Student: The target is a putative 3-methyladenine DNA glycosylase from Bacteroidota, and the chain shown may be only one domain of it. Enzymes of this family remove damaged bases from DNA.

Target sequence: MEKLSKEFYLQNNVVSVAKQLLGKIITVNNKKQSQQFRIVETEAYRGYDDKACHASNGMTNRNKVMFKNGGICYVYLCYGIHHLFNVVTNTEGNADAVLIRAVEPLVIETVNTNGPGKWTKEAGITTELNGADLLKKEIFISEEDKSNFRPVVASKRIGVEYAGEHALRLWRFYFGDSDFVSKKFKQDKILINSSTID

Starting minibinder, 83 residues: SAQAKQERDRENQKEFLRQVDEYKKLLEASEGLESDEDKEEFAALKDRYEDLSQDFIDADSDEQPELLEEMEKVLEQMKALVQ

Predicted complex (target, then binder):
């Protein structure tokens, strides 16, 4: 499996990157084990024009990682319980990121990974990985060598109601056939032409 | 209505934050557990609460009350272990 290039992460359309990350393989290496997961649910967050994004009101000590060149991760602890893993994208100064909400474990008999805090707990991801370089060995994302077509669904993002009209944007993407997706709405529709959703 | 949904979301969030405070206190109290059996049971309840809390965060406002009830039962079981 070939690692995603720096150029992949420097793309300036975070919505497109969120769709492209579906089906990619994330590898997490820690002291005890190496784990591989297929990404099945993503959410796009765009810096200054998206009220749902952490960076919507500018840079803070918490979110400064988002403003760096793409190809690093942004990991933060939510409610003191859940680590949320984000892929930083675009070039320096643009706080665009993709949240990885759910993954399929490549080893079938493994565990509950159908939520953004569930898979990170299984993978042992903590804030120690905040700012880690996705081009190195500790955590990285790769092309799957062979993959089958899977139906992609575009849906609203979860838990961003405070963003008003921006919460209506269909910037959550998932494989409709996956049982590992954290939330499916009955009204969600399969994306027929992914190039037009941007 | 959007206003009714917003009020339900606020009430569910308030109860969730109350539970998270209780959960954190129970984690501190669990450091006093001495029995291996009690430690294992507490660890299983901790895992269950954390998984349910993710389900709560991801759920619709009309699904959240049932999750909060199940989560409260887990907290009560954790509390019983630490007295």
């Amino acid at each position: 499996m070939e690692k995603l290039s720096k150029e992949f992460y420097l793309q300036n359309n975070v919505v497109s990157v969120a769709k492209q990350l579906l089906g990619k393989i994330i590898t997490v290496n820690n002291k005890k084990q190496s784990q591989q997961f297929r990404i099945v649910e993503t959410e796009a967050y765009r810096g200054y024009d998206d009220k749902a994004c952490h960076a919507s009101n500018g840079m803070t000590n918490r979110n400064k990682v988002m403003f760096k060149n793409g190809g690093i991760c942004y990991v933060y602890l939510c409610y003191g319980i859940h680590h949320l893993f984000n892929v930083v994208t675009n070039t320096e100064g643009n706080a665009d990121a993709v949240l990885i909400r759910a993954v399929e474990p490549l080893v079938i008999e493994t565990v509950n990974t159908n939520g953004p805090g569930k898979w990170t707990k299984e993978a042992g991801i903590t804030t120690e990985l905040n700012g880690a370089d996705l081009l190195k060995k500790e955590i990285f994302i790769s092309e799957e060598d062979k993959s089958n077509f899977r139906p992609v669904v575009a849906s609203k993002r979860i838990g961003v109601e405070y963003a008003g009209e921006h919460a209506l944007r269909l910037w959550r993407f998932y494989f409709g056939d996956s049982d590992f997706v954290s939330k499916k709405f009955k009204q969600d529709k399969i994306l027929i032409n992914s190039s037009t959703i941007d | 209505s959007a206003q009714a949904k917003q009020e339900r979301d606020r009430e569910n969030q308030k109860e969730f934050l109350r539970q998270v405070d209780e959960y954190k206190k129970l984690l501190e109290a669990s450091e006093g557990l001495e029995s291996d059996e009690d430690k294992e049971e507490f660890a299983a309840l901790k895992d269950r609460y954390e998984d349910l809390s993710q389900d709560f965060i991801d759920a619709d406002s009309d699904e959240q009350p049932e999750l909060l009830e199940e989560m409260e039962k887990v907290l009560e079981q954790m509390k019983a272990l630490v007295q």

What does the binding site look like?

Tutor: It has a greasy part and a charged part. The target's Tyr79, Gly80, Ile81 and His82 form a strip of loop and strand, which meets helix 1 of the binder and part of helix 2. Around it sit basic residues: Arg101, Lys118, Lys121 and Lys183. The binder's helix 2 and the start of its helix 3 bring acidic residues to these. Keep in mind that the structures and the binding changes alike are computed by a model, not measured, so nobody knows whether any of these designs really binds.

Student: Take I57V/E63H first. Residue 57 is on helix 2 against the target's Tyr79, and Glu63, on helix 3, forms a salt bridge with the target's Lys183. What happens?

Tutor: The candidate ranks far lower than the parent sequence, so the parent stays. Val57 still rests against Tyr79, but His63 makes no lasting contact, and the salt bridge to Lys183 is gone. Losing that negative charge beside a lysine probably hurts, though the smaller Val57 may share the blame.

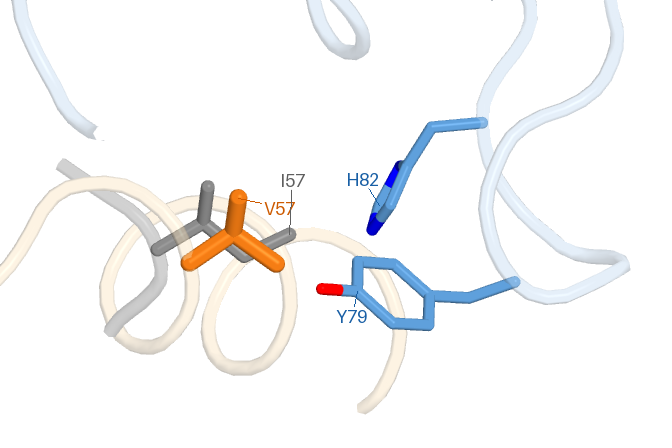
Close-up of I57V near the target's Tyr79 and His82, with the old side chain in gray, the new one in orange and the target's residues in blue. In every panel, a dashed line is a polar contact in that particular model; the text goes by what most predictions agree on, which may be fewer bonds.

Student: Next is D47E/Q54F, both on helix 2. Asp47 pairs with the target's Lys121. Gln54 lies against the target's Pro116 and Lys118 and hydrogen-bonds to the backbone of Gly117. Does the swap help?

Tutor: No, this candidate is expected to be a much weaker binder, and the parent is kept. Glu47 keeps its salt bridge to Lys121. Phe54 still touches Gly117 and Lys118, and now His82, but its side chain cannot hydrogen-bond to the Gly117 backbone. That lost polar contact is a likely cost. The binder's Asp51 also loses its salt bridge to Lys121, and the two mutations are not separated.

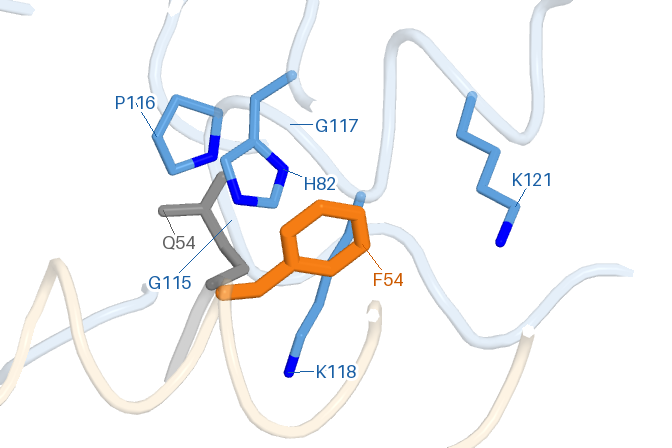
Close-up of Q54F with the target's His82, Gly115, Pro116, Gly117, Lys118 and Lys121.

Student: What about L26R/E63D? Leu26 is on helix 1 and has no lasting contact with the target; Glu63 is the partner of Lys183.

Tutor: By the model, it is less likely to bind than the parent, which stays in place. Arg26 finds no target contact either. Asp63 keeps the negative charge but loses the salt bridge to Lys183, perhaps because its side chain is shorter. Asp51's salt bridge to Lys121 disappears as well, so the drop can't be pinned on one change.

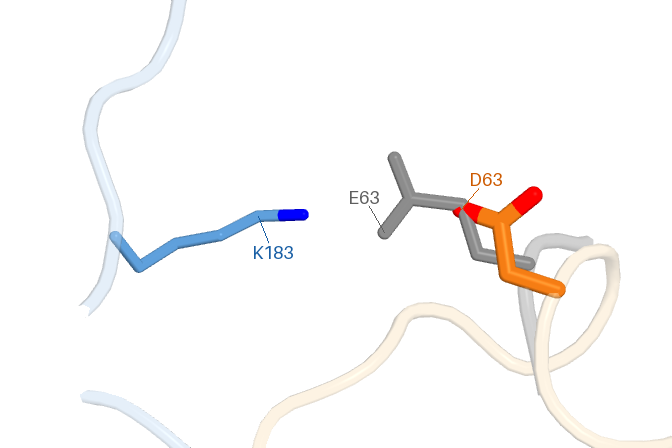
Close-up of E63D beside the target's Lys183.

Student: Then Q13A/D47E. Gln13, on helix 1, hydrogen-bonds to the target's Tyr79, and Asp47 is again the residue facing Lys121.

Tutor: The candidate scores below the parent, so it is not carried forward. Ala13 has no polar group in its side chain, and the hydrogen bond to Tyr79 is lost. Glu47 holds its salt bridge to Lys121 and lies against it too. The missing hydrogen bond is the more visible loss, but the pair was only tried together.

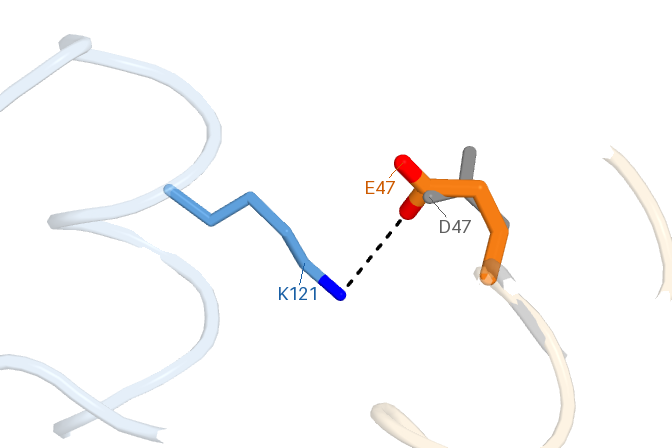
Close-up of D47E beside the target's Lys121.

Student: Now a single mutation, D60E, in the loop after helix 2. Asp60 forms a salt bridge with the target's Lys183. Does one extra carbon matter?

Tutor: It does: this candidate ranks higher and becomes the new parent. In its model Glu60 lies against the target's Phe185, while the salt bridge to Lys183 is no longer seen. The longer side chain may simply reach more of the surface, but the contacts are a trade and don't fully explain the gain.

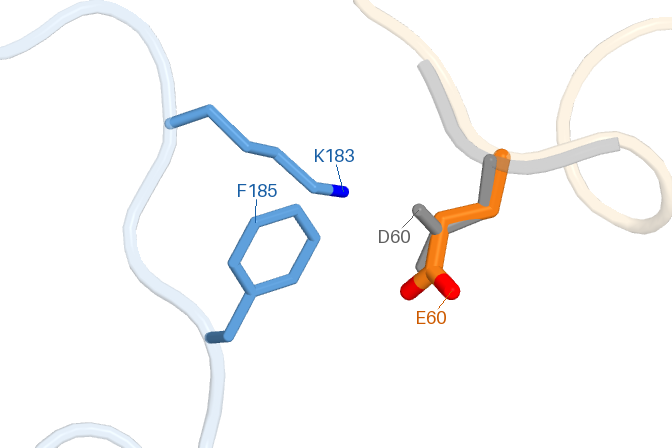
Close-up of D60E with the target's Lys183 and Phe185.

Student: On that parent, try D51P/I57Q. Asp51 sits on helix 2, hydrogen-bonded to the target's Asn112 and salt-bridged to Lys121, while Ile57 covers Tyr79.

Tutor: This one is expected to bind far more weakly, and the parent is unchanged. The model settles on no reliable placement for the candidate, so there are no new contacts to read. Proline tends to disrupt a helix, which could be enough by itself, but Gln57 also puts a polar group where a greasy one was.

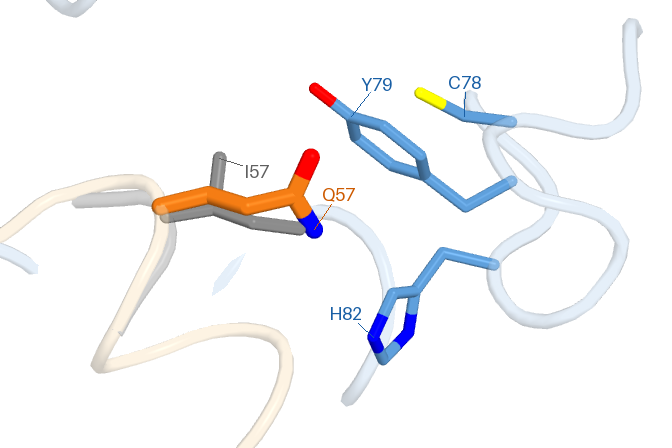
Close-up of I57Q, laid onto the earlier design's pose, with the target's Cys78, Tyr79 and His82.

Student: How does Y23M do? Tyr23 is on helix 1, against the target's Ile81.

Tutor: It scores far below the parent, which stays. Met23 is greasy too, yet it keeps no lasting contact with Ile81. As this is the only mutation, the loss belongs to it: the flat aromatic ring seems to suit this spot better than a flexible chain.

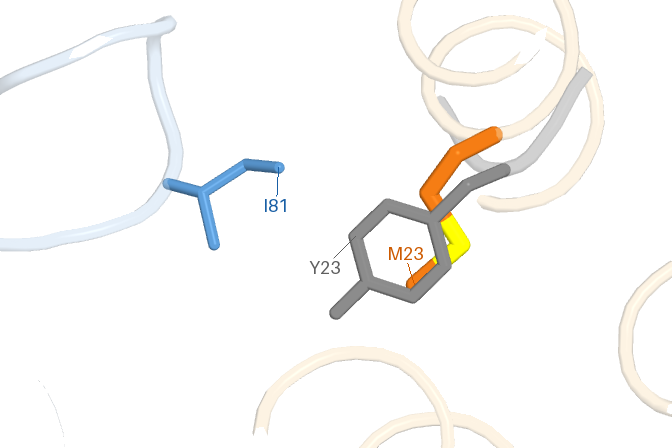
Close-up of Y23M beside the target's Ile81.

Student: And F16K/D55E? Phe16, on helix 1, rests on Tyr79, and Asp55, on helix 2, forms a salt bridge with the target's Lys118.

Tutor: By the model, the candidate is much less likely to bind, and the parent holds. Again no trustworthy placement comes out, so the contacts can't say which mutation is at fault. Exchanging an aromatic ring for a charged lysine beside Tyr79 is the more drastic change, and a plausible cause.

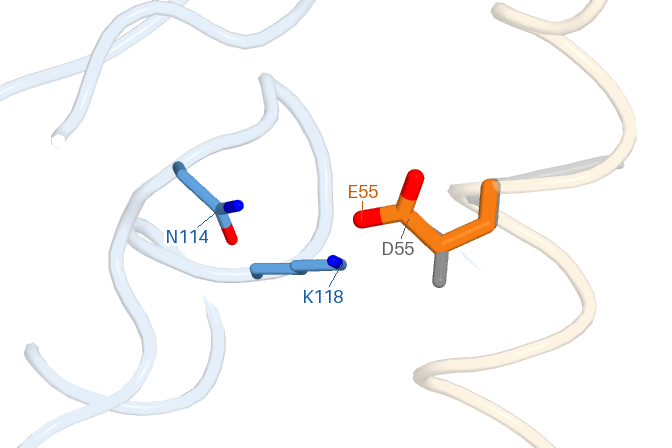
Close-up of D55E, laid onto the earlier design's pose, with the target's Asn114 and Lys118.

Student: Next, D58Q/E60H. Asp58, on helix 2, salt-bridges the target's Arg101 and touches Ile158; Glu60 is the loop residue by Phe185.

Tutor: The candidate ranks far below the parent and is dropped. Gln58 still touches Ile158 and hydrogen-bonds to Arg101 and Ser182, but it has no charge to offer the arginine. His60 has no lasting contact. Two acids leave a basic patch at once, which probably explains much of the fall, though not how it divides.

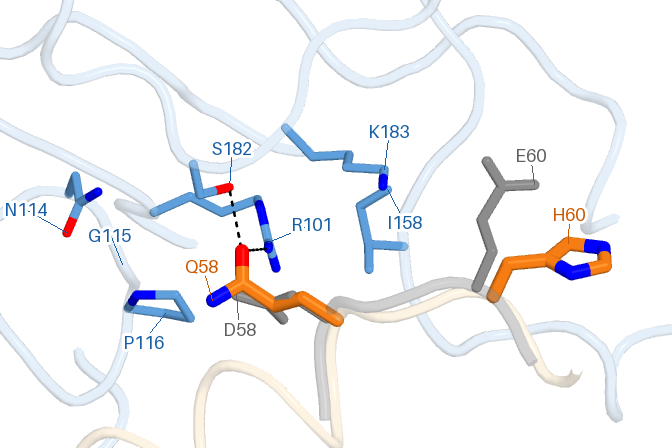
Close-up of D58Q and E60H with the target's Arg101, Asn114, Gly115, Pro116, Ile158, Ser182 and Lys183.

Student: What of D47S/I57L? Asp47 holds Lys121 through both a salt bridge and its backbone, and Ile57 is still on Tyr79.

Tutor: This candidate is expected to be a stronger binder, and it becomes the parent. Ser47 gives up the salt bridge but hydrogen-bonds to Lys121 with its side chain and keeps the backbone hydrogen bond. Leu57 covers Tyr79 as Ile57 did. Elsewhere, the binder's Lys5 gains a salt bridge to the target's Glu161 and Gln54 reaches Gly115, while Glu50 loses a backbone hydrogen bond to His82. The contacts don't show which change matters most.

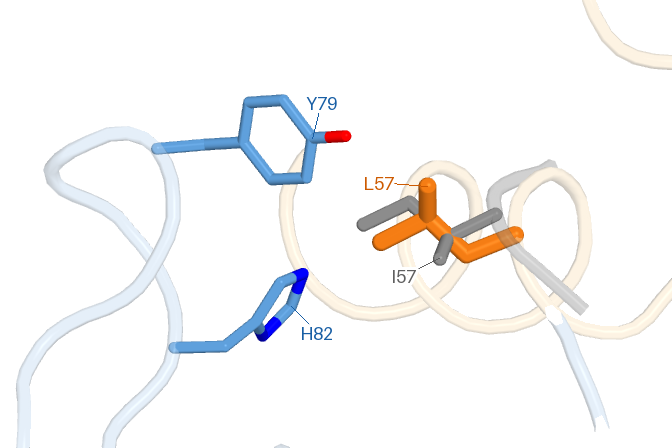
Close-up of I57L with the target's Tyr79 and His82.

Student: From there, E50T/L57H. Glu50, on helix 2, touches Ile81 and salt-bridges Lys121, and Leu57 is the new residue over Tyr79.

Tutor: It scores far below the parent, so the parent remains. The model finds no dependable pose. Thr50 cannot supply the negative charge for Lys121, and His57 is more polar than leucine; either could be the cause.

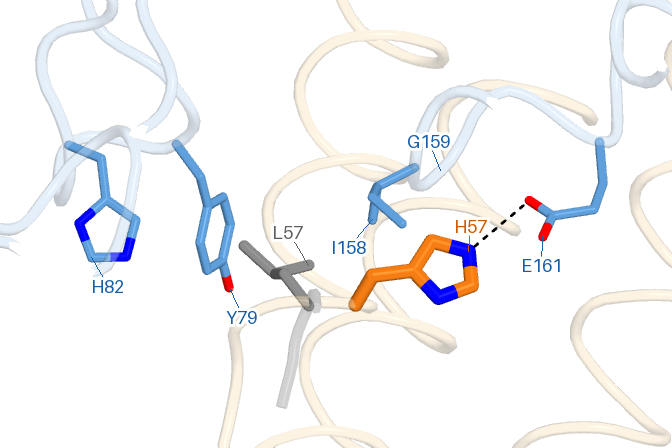
Close-up of L57H with the target's Tyr79, His82, Ile158, Gly159 and Glu161.

Student: Consider K24H/L27V on helix 1. Lys24 only grazes the target's Tyr79 and Gly80, and Leu27 has no lasting target contact.

Tutor: The candidate ranks above the parent and replaces it. His24 now hydrogen-bonds to the backbone of Tyr79 and rests against Gly80. Val27 touches the target no more than Leu27 did, and Lys5 loses its salt bridge to Glu161. The new contacts point to His24 as the likelier source, but the two were never split.

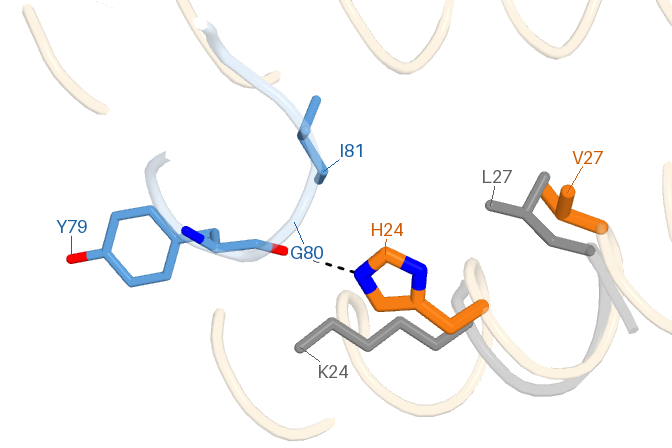
Close-up of K24H and L27V with the target's Tyr79, Gly80 and Ile81.

Student: What if L57I alone puts isoleucine back over Tyr79?

Tutor: It scores level with the parent, so the parent is kept. Ile57 lies against Tyr79 just as Leu57 does. The two are similar in size and equally greasy, which probably makes them interchangeable here. That hints that D47S did more than I57L in the earlier gain, although the parent has changed since.

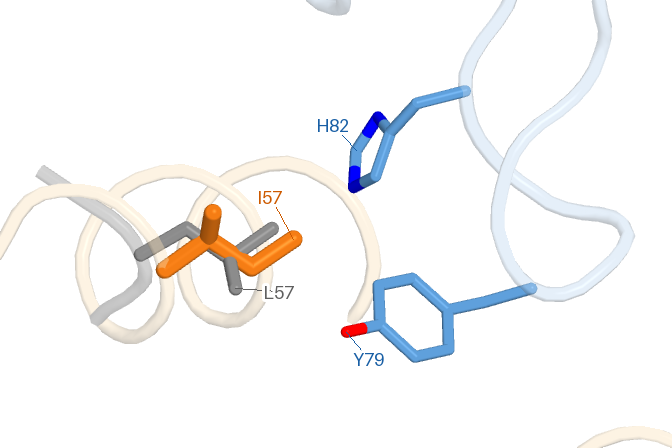
Close-up of L57I with the target's Tyr79 and His82.

Student: Now Q13N/D51Q. Gln13 hydrogen-bonds to Tyr79, and Asp51 reaches Asn112, Lys118 and Lys121.

Tutor: This is expected to be a far weaker binder, and the parent stands. Asn13, one carbon shorter, loses the hydrogen bond to Tyr79. Gln51 only brushes Asn112 and Lys118, and without a charge it has no salt bridge to Lys121. Ser47's backbone hydrogen bond to Lys121 goes too. Both mutations remove something, so the blame stays shared.

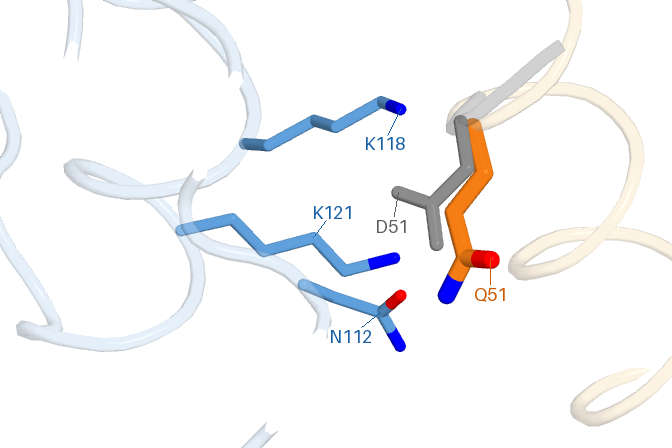
Close-up of D51Q with the target's Asn112, Lys118 and Lys121.

Student: And D58N, alone, opposite Arg101?

Tutor: It is less likely to bind, by the model, and the parent stays. Asn58 is nearly the same size as aspartate and still hydrogen-bonds to Arg101, but the salt bridge is gone. With nothing else changed, the negative charge itself appears to matter.

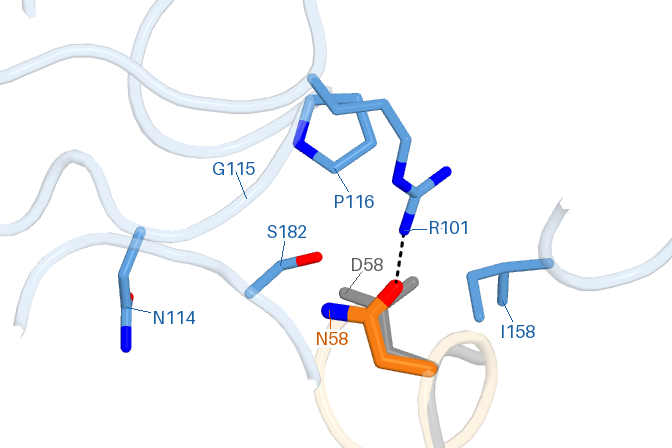
Close-up of D58N with the target's Arg101, Asn114, Gly115, Pro116, Ile158 and Ser182.

Student: Which sequence is the best overall, then?

Tutor: The one carrying K24H, L27V, D47S, I57L and D60E. It ranks far above the starting design, and its modelled interface is a confident one. In this final model Glu60 touches both Lys183 and Phe185 and has a salt bridge to the lysine.

Final sequence: SAQAKQERDRENQKEFLRQVDEYHKLVEASEGLESDEDKEEFAALKSRYEDLSQDFLDAESDEQPELLEEMEKVLEQMKALVQ

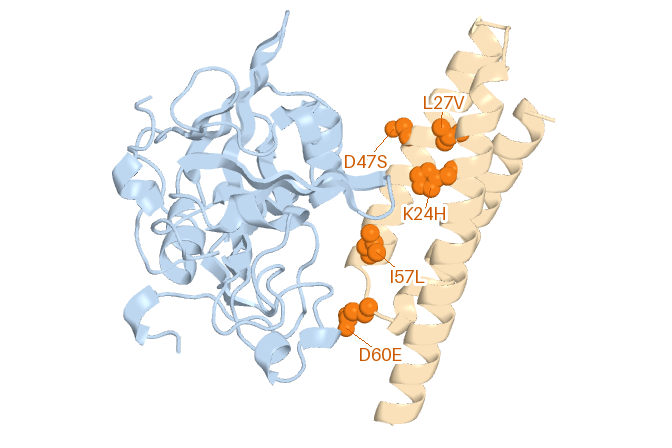
The whole final complex, with the target in pale blue, the binder in pale orange and the side chains that differ from the start as orange spheres.

Student: So what does this target want from a binder?

Tutor: The predictions favor a greasy, partly aromatic face on helix 1 and an acidic one on helix 2 and just beyond it. Tyr23 against Ile81 has the clearest support, since methionine alone costs a great deal. Phe16 also looks worth keeping on Tyr79, though lysine there was only tried alongside another change. At 57, leucine and isoleucine serve equally well; valine, glutamine and histidine all appear only in losing pairs.

For the basic residues, keep Asp58 facing Arg101, because even asparagine loses ground. Glu60 beats aspartate near Lys183 and Phe185. Glu63 for Lys183, Asp51 for Lys121 and Asn112, and Glu50 for Lys121 are sensible to keep, but their replacements were always tested in pairs. An acid isn't needed everywhere, as Ser47 sits in a winning pair and still holds Lys121 by hydrogen bonds.

Among polar contacts, Gln13 to Tyr79 and Gln54 to the Gly117 backbone look useful, and His24 is a promising addition at Tyr79 and Gly80, all with the same doubt about pairs. What to avoid, on these predictions, is removing negative charge opposite Arg101 and the lysines, putting polar side chains over Tyr79 at position 57, or placing proline within helix 2.